A phenylalanine on a loop, beside an otherwise largely helical surface, was the most distinctive residue of this site. The target was an ACB domain-containing protein from Ecdysozoa, possibly a single domain of it, and the binder was a nanobody. All structures and outcomes here were computed, with a prediction model rather than an experiment judging each change.

Target sequence: MGSAVEEAFEKSAADVRNLKSRPTDSELLEVYGLYKQATVGDNNEDAPRFLEFKAKSKWSAWKSYEGISKEEAMQKYTEKVQELVKKYGLT

Starting nanobody, numbered sequentially along the chain: QVQLVESGGGLVQAGGSLRLSCAASGFTIRLFVMYWYRQAPGKEREWVAAIVGATGETEYADSVKGRFTISRDNAKNTVYLQMNSLKPEDTAVYYCYVAAYNEYWGQGTQVTVSA

Predicted complex (target, then binder):
């Protein structure tokens, strides 16, 4: 893992933990889904039960990126985190 | 701000149909699982149906299977509940609901089914 894309991705993963304010649920789910797609790839896990709301929502957010390559997911993740840094600031 | 606004409720005779809408704002429903609940007078709020925004996968409570259909339009950020073969027992306030890290409820829309 030494590519410019991978290095930007890893920096963004660190930055998102240091935002001055908590992002919205939509922003958190988008970041979560892209992170999983970038690091694991397509979501092949069994779906949680519908009434396990948090688990189901996270599973669904990850599933929504099915088919996007790991490299493309890294790029999208980096772009999204940069937006959040502009919006919320870093500590 | 997250808002859920239900509409489409009303008075209908048994055997009739209604279509409810839930317009969402402040988030994209594509990333979420969206739910319908209902609450009849004197009863606890109960789950009715759910849909995965990304995939369109659905699930229904046994009491409504075959009669109700949940759907969504991600471009309009709206969830629907098509209710067919309505029974007096379906009389309730219907709520749109979303939960992930936090939970959000709409204000509800009244459905009244007369015998």
């Amino acid at each position: 893992m030494g590519s410019a894309v991978e290095e930007a991705f890893e920096k963004s993963a660190a930055d998102v933990r240091n935002l001055k304010s908590r992002p919205t649920d939509s922003e958190l789910l988008e970041v979560y889904g892209l992170y999983k797609q970038a690091t694991v790839g397509d979501n092949n896990e069994d779906a949680p039960r519908f009434l396990e709301f948090k688990a189901k929502s996270k599973w669904s957010a990850w599933k929504s990126y099915e088919g996007i390559s790991k490299e493309e997911a890294m790029q999208k993740y980096t772009e999204k985190v940069q937006e959040l840094v502009k919006k919320y600031g870093l500590t | 701000q997250v808002q859920l606004v239900e509409s489409g409720g009303g008075l209908v005779q048994a055997g009739g149909s209604l279509r409810l809408s839930c317009a969402a704002s402040g988030f994209t429903i594509r990333l979420f699982v969206m739910y319908w609940y209902r609450q009849a007078p004197g009863k606890e709020r109960e789950w009715v149906a759910a849909i995965v925004g990304a995939t369109g996968e659905t699930e229904y409570a046994d009491s409504v299977k075959g009669r109700f259909t949940i759907s969504r339009d991600n471009a309009k950020n709206t969830v629907y509940l098509q209710m067919n073969s309505l029974k007096p027992e379906d009389t309730a306030v219907y709520y749109c609901y979303v939960a992930a890290y936090n939970e959000y409820w709409g204000q509800g829309t009244q459905v009244t089914v007369s015998a």

That loop residue, the target's Phe50, was surrounded by the binder's Val33, Tyr35, Ala50, Val52, Glu57 and Glu59. The binder's CDR3 loop reached from the target's Phe53 to Asp25, while CDR1 also met Ser26, Leu29 and Glu30. Each step made one replacement in the parent sequence, meaning the best design up to that point.

Serine in place of Leu31, in CDR1, rendered the binder far less potent in the prediction. The leucine had rested against the target's Glu30, whereas the variant could not be placed reliably on the target. A small polar side chain probably offered too little surface to do the same job.

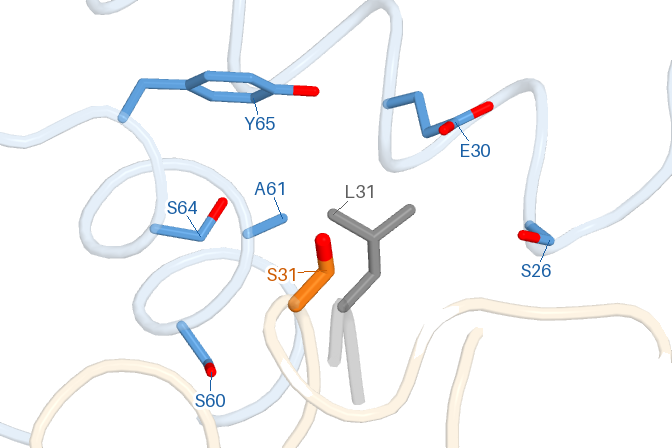
Serine in place of the binder's Leu31 near the target's Glu30 and Tyr65, with the old side chain gray, the new one orange and target residues blue. Only one of the repeated predictions is pictured each time, with dashes for its possible hydrogen bonds; the discussion ignores those that don't recur across predictions.

The variant with isoleucine in place of Val52, in CDR2, was predicted to be less able to bind. Valine had touched the target's Phe50, but isoleucine met Trp59 instead. The binder's Val33 and Ala50 also lost Phe50, although its Trp47 shifted there from Leu51 and its Glu59 gained a salt bridge to the target's Lys56. One extra carbon seemed enough to disturb a snug fit.

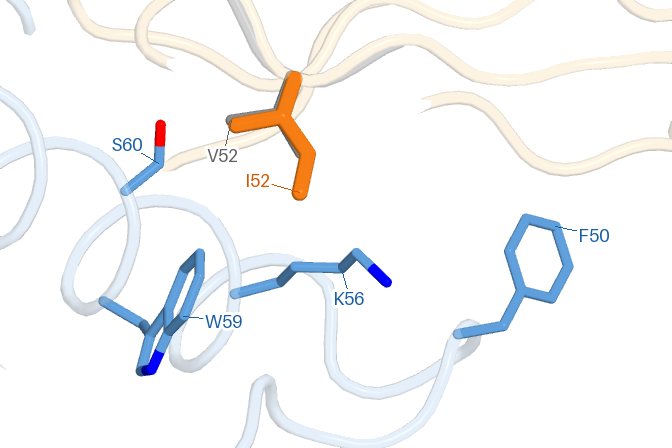
Isoleucine in place of the binder's Val52, with the target's Phe50 and Trp59.

Lysine in place of Tyr104, in CDR3, looked like a long stride backward in the model. The tyrosine had only grazed the target's Asp25, yet the variant had no dependable bound arrangement. Offering a positive charge to an aspartate was not sufficient, perhaps because the ring helped support the binder's own loop.

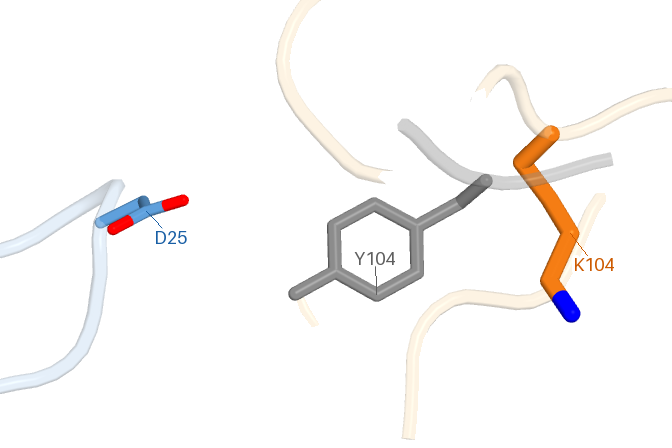
Lysine in place of the binder's Tyr104, with the target's Asp25.

With serine in place of Tyr101, also in CDR3, predicted binding deteriorated sharply. The tyrosine had lain against the target's Asp25, Leu28, Leu29 and Lys54, with its backbone hydrogen-bonded to Asp25. The model found no convincing complex for serine, which could in principle keep a backbone bond but could hardly cover those leucines.

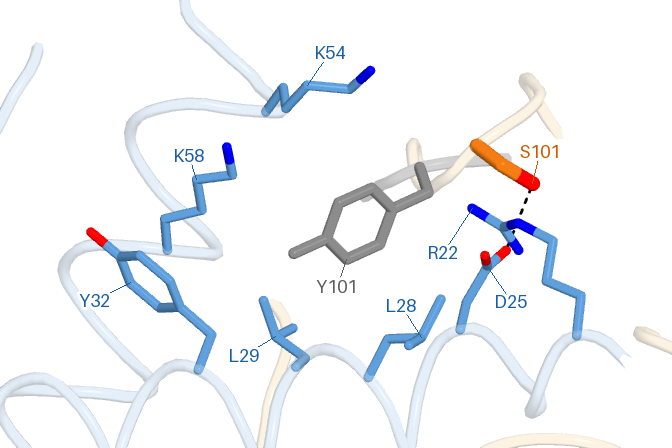
Serine in place of the binder's Tyr101, with the target's Asp25, Leu28, Leu29 and Lys54.

Tyrosine in place of Leu31 made the binder much less potent, according to the model. The leucine's contact with the target's Glu30 again gave way to an uncertain placement. Since smaller and larger polar residues had both fared poorly, this CDR1 position appeared to suit a medium-sized aliphatic side chain.

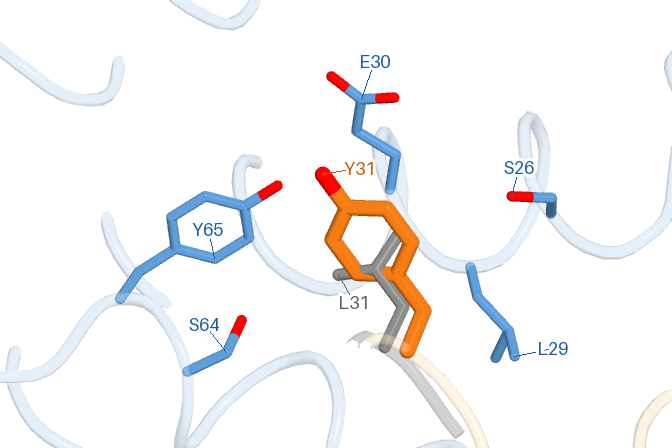
Tyrosine in place of the binder's Leu31, with the target's Leu29, Glu30 and Tyr65.

Asparagine in place of Thr58, in CDR2, was expected to leave the binder better able to bind. Both residues merely brushed the target's Phe50. However, the neighboring binder residue Glu57 gained a salt bridge to the target's Lys56, while the binder's Leu31 slipped off Glu30. The benefit was probably indirect, through a repositioning of CDR2, and Asn58 joined the parent sequence.

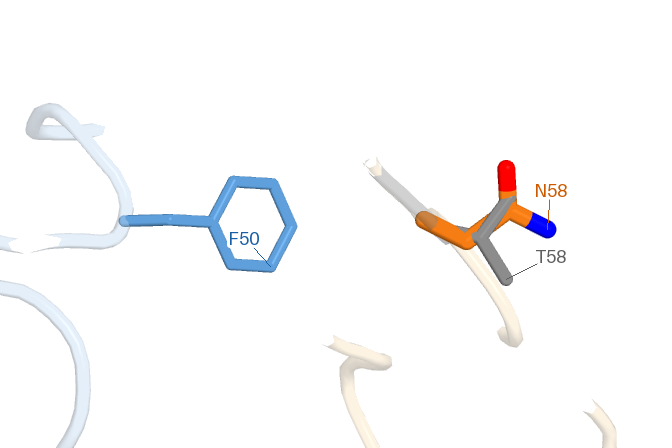
Asparagine in place of the binder's Thr58, with the target's Phe50.

The mutant with lysine in place of Asn102, in CDR3, looked like a major setback in the prediction. Asparagine had nestled against the target's Asp25 and hydrogen-bonded through both side chain and backbone, but lysine kept only the backbone bond. The binder's Phe32 also lost Asp25, and its Glu57 lost the bridge to Lys56. A short amide apparently fitted this aspartate better than a long, flexible cation.

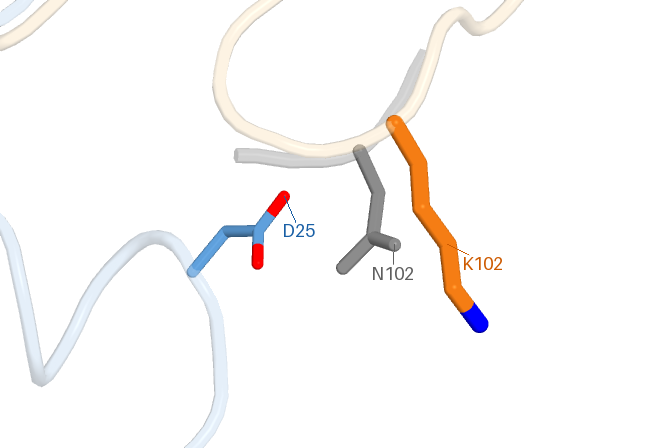
Lysine in place of the binder's Asn102, with the target's Asp25.

With serine in place of Tyr35, in CDR1, computed binding fell far below that of the parent sequence. Tyrosine had packed against the target's Phe50 and Phe53 and hydrogen-bonded to the Phe50 backbone. Serine retained only Phe53, presumably because its hydroxyl lacked the reach. The binder's Val33 gained a backbone bond to the target's Ser57, but CDR3 lost packing against Phe53 and Lys54.

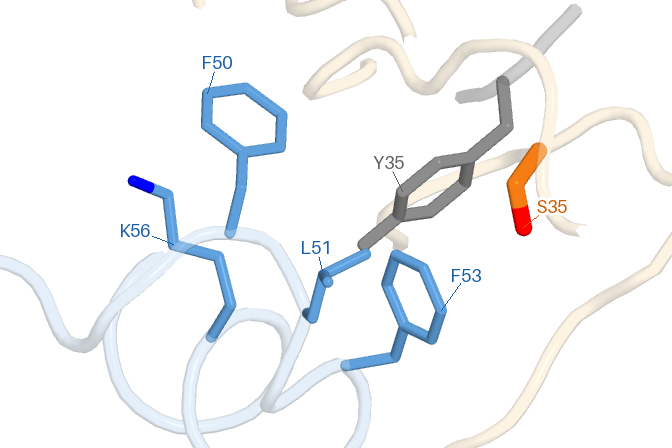
Serine in place of the binder's Tyr35, with the target's Phe50 and Phe53.

Isoleucine in place of Tyr35 also rendered the modelled binder far less potent. It too kept only the target's Phe53. The binder's Val33, Val52 and Glu57 came away from Phe50, and new contacts from its Trp47 and the Val33 backbone did not compensate. Neither a hydroxyl nor hydrophobic bulk alone sufficed, suggesting that the position needed tyrosine's combination of ring, reach and hydrogen bonding.

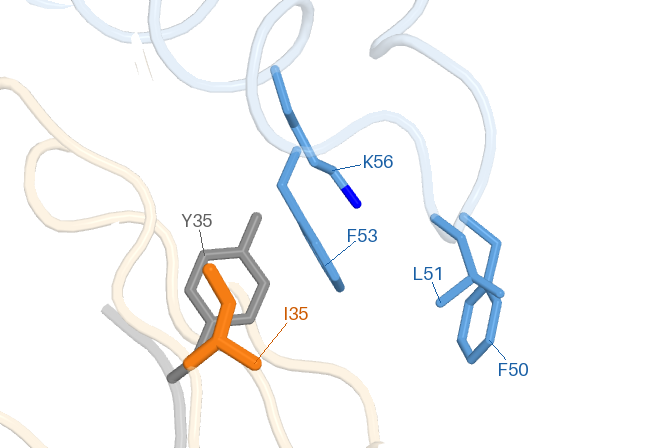
Isoleucine in place of the binder's Tyr35, with the target's Phe50 and Phe53.

The variant with valine in place of Glu59, in CDR2, was computed to be much less able to bind. Glutamate had leaned on the target's Phe50, and with valine the complex became poorly defined. A charged residue can pack through its carbon stem, so a hydrophobic substitute is not automatically a better partner for a ring.

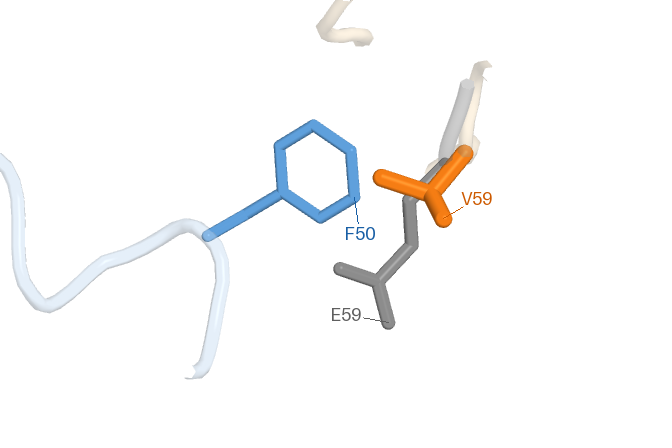
Valine in place of the binder's Glu59, with the target's Phe50.

Valine in place of Ala99, in CDR3, looked like an improvement in the model. It preserved alanine's packing against the target's Phe53 and its backbone bond to Ser57. The binder's Ala100 gained contact with the target's Asp25, while its Phe32 lost Asp25 and its Tyr101 lost Lys54. The larger side chain may have filled the space beside Phe53 more fully, and Val99 was carried forward with Asn58.

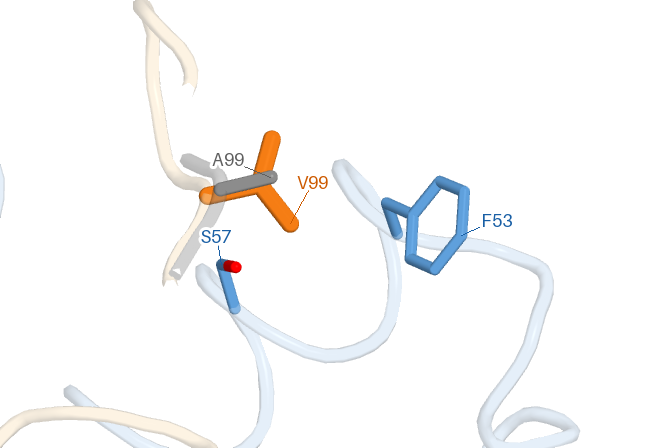
Valine in place of the binder's Ala99, with the target's Phe53 and Ser57.

With isoleucine in place of Tyr104, predicted binding dropped steeply. The tyrosine's faint touch on the target's Asp25 disappeared, although the binder's Arg30 gained a hydrogen bond to the target's Ser64. These contacts did not explain so large a loss, but neither lysine nor isoleucine had stood in for the ring.

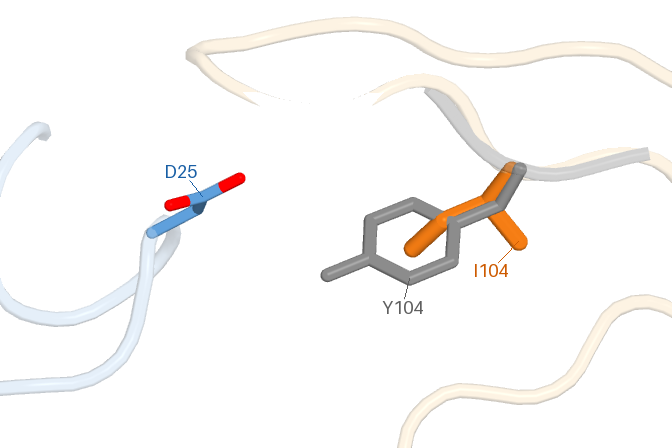
Isoleucine in place of the binder's Tyr104, with the target's Asp25.

Glycine in place of Glu57, in CDR2, left the binder far less potent by the model's estimate. Glutamate had both packed against the target's Phe50 and paired with Lys56, and the variant had no trustworthy position on the target. Glycine removed the side chain responsible for both interactions and may also have loosened the loop.

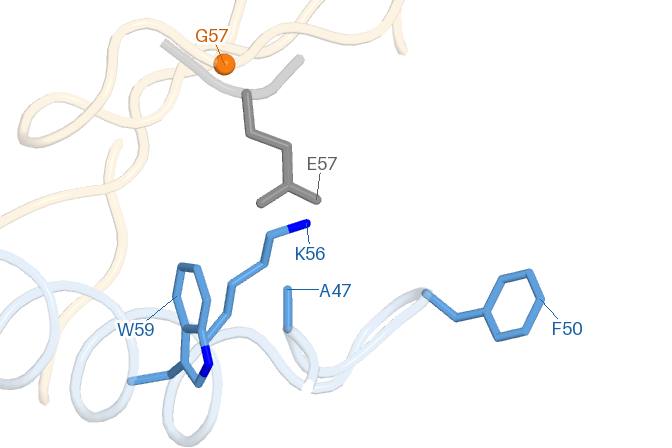
Glycine in place of the binder's Glu57, with the target's Phe50 and Lys56.

Tyrosine in place of Glu59 was predicted to leave the binder much less able to bind. Where glutamate had contacted the target's Phe50, an aromatic ring yielded no well-defined complex. Valine and tyrosine both removed a negative charge near the target's Lys56, a plausible shared cause, although the parent sequence showed no salt bridge from this position.

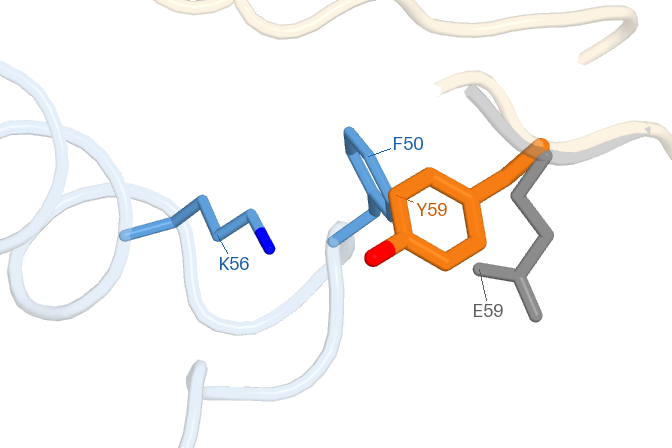
Tyrosine in place of the binder's Glu59, laid onto the earlier design's pose, with the target's Phe50 and Lys56.

Lysine in place of Phe32, in CDR1, looked like a severe setback for modelled binding. Phenylalanine had covered the target's Ser26 and Leu29, whereas the lysine variant could not be positioned with confidence. Putting a charge against a leucine was probably a poor exchange for a nonpolar ring.

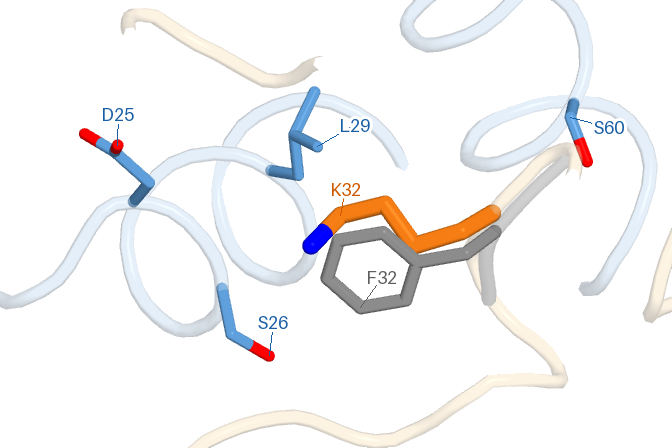
Lysine in place of the binder's Phe32, with the target's Ser26 and Leu29.

With alanine in place of Phe27, in CDR1, predicted binding improved over the parent sequence. Either residue only skimmed the target's Ser26, but hydrogen bonds appeared from the binder's Thr28 backbone to Ser26, its Arg30 to Ser64 and its Tyr104 to Asp25. The binder's Trp47 lost the target's Leu51, and its Asn102 stopped packing on Asp25 while staying hydrogen-bonded. Removing the ring may have let CDR1 settle differently, and Ala27 was kept.

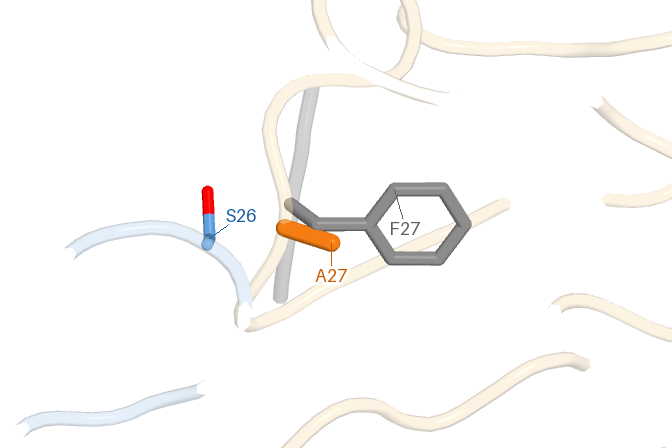
Alanine in place of the binder's Phe27, with the target's Ser26.

The best design overall thus carried Ala27, Asn58 and Val99. It had a confidently modelled interface and was predicted to bind far better than the starting nanobody.

Final sequence: QVQLVESGGGLVQAGGSLRLSCAASGATIRLFVMYWYRQAPGKEREWVAAIVGATGENEYADSVKGRFTISRDNAKNTVYLQMNSLKPEDTAVYYCYVVAYNEYWGQGTQVTVSA

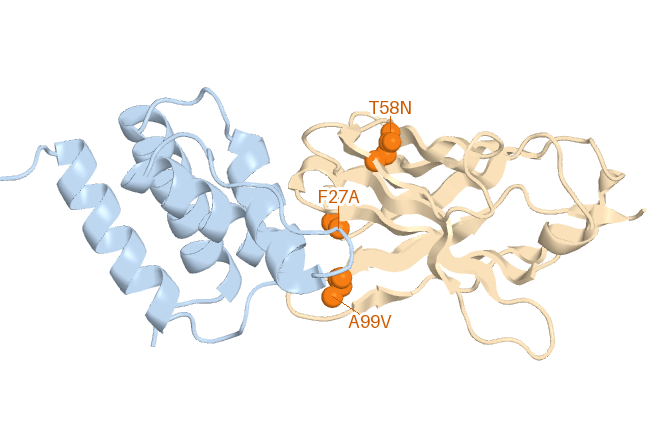
The whole final complex, with the target pale blue, the binder pale orange and the side chains that differ from the start as orange spheres.

Around the target's Phe50 and Phe53, the predictions favored a close-fitting set of binder residues: tyrosine at 35 to pack and hydrogen-bond, valine at 52 and 99, and glutamate at 57 and 59, with Glu57 pairing with the target's Lys56. Around the target's Asp25 and Leu29, they favored aromatic rings at binder positions 32, 101 and 104 and a short amide at 102, with leucine at 31 near the target's Glu30.

They disfavored shrinking or reshaping these side chains, enlarging the binder's Val52, removing either glutamate, and introducing lysine at binder positions 32, 102 or 104, even with an aspartate close by. The predicted gains came instead from slightly more bulk at binder position 99 and from alanine at 27 and asparagine at 58, peripheral residues that seemed to help their neighbors reach the target.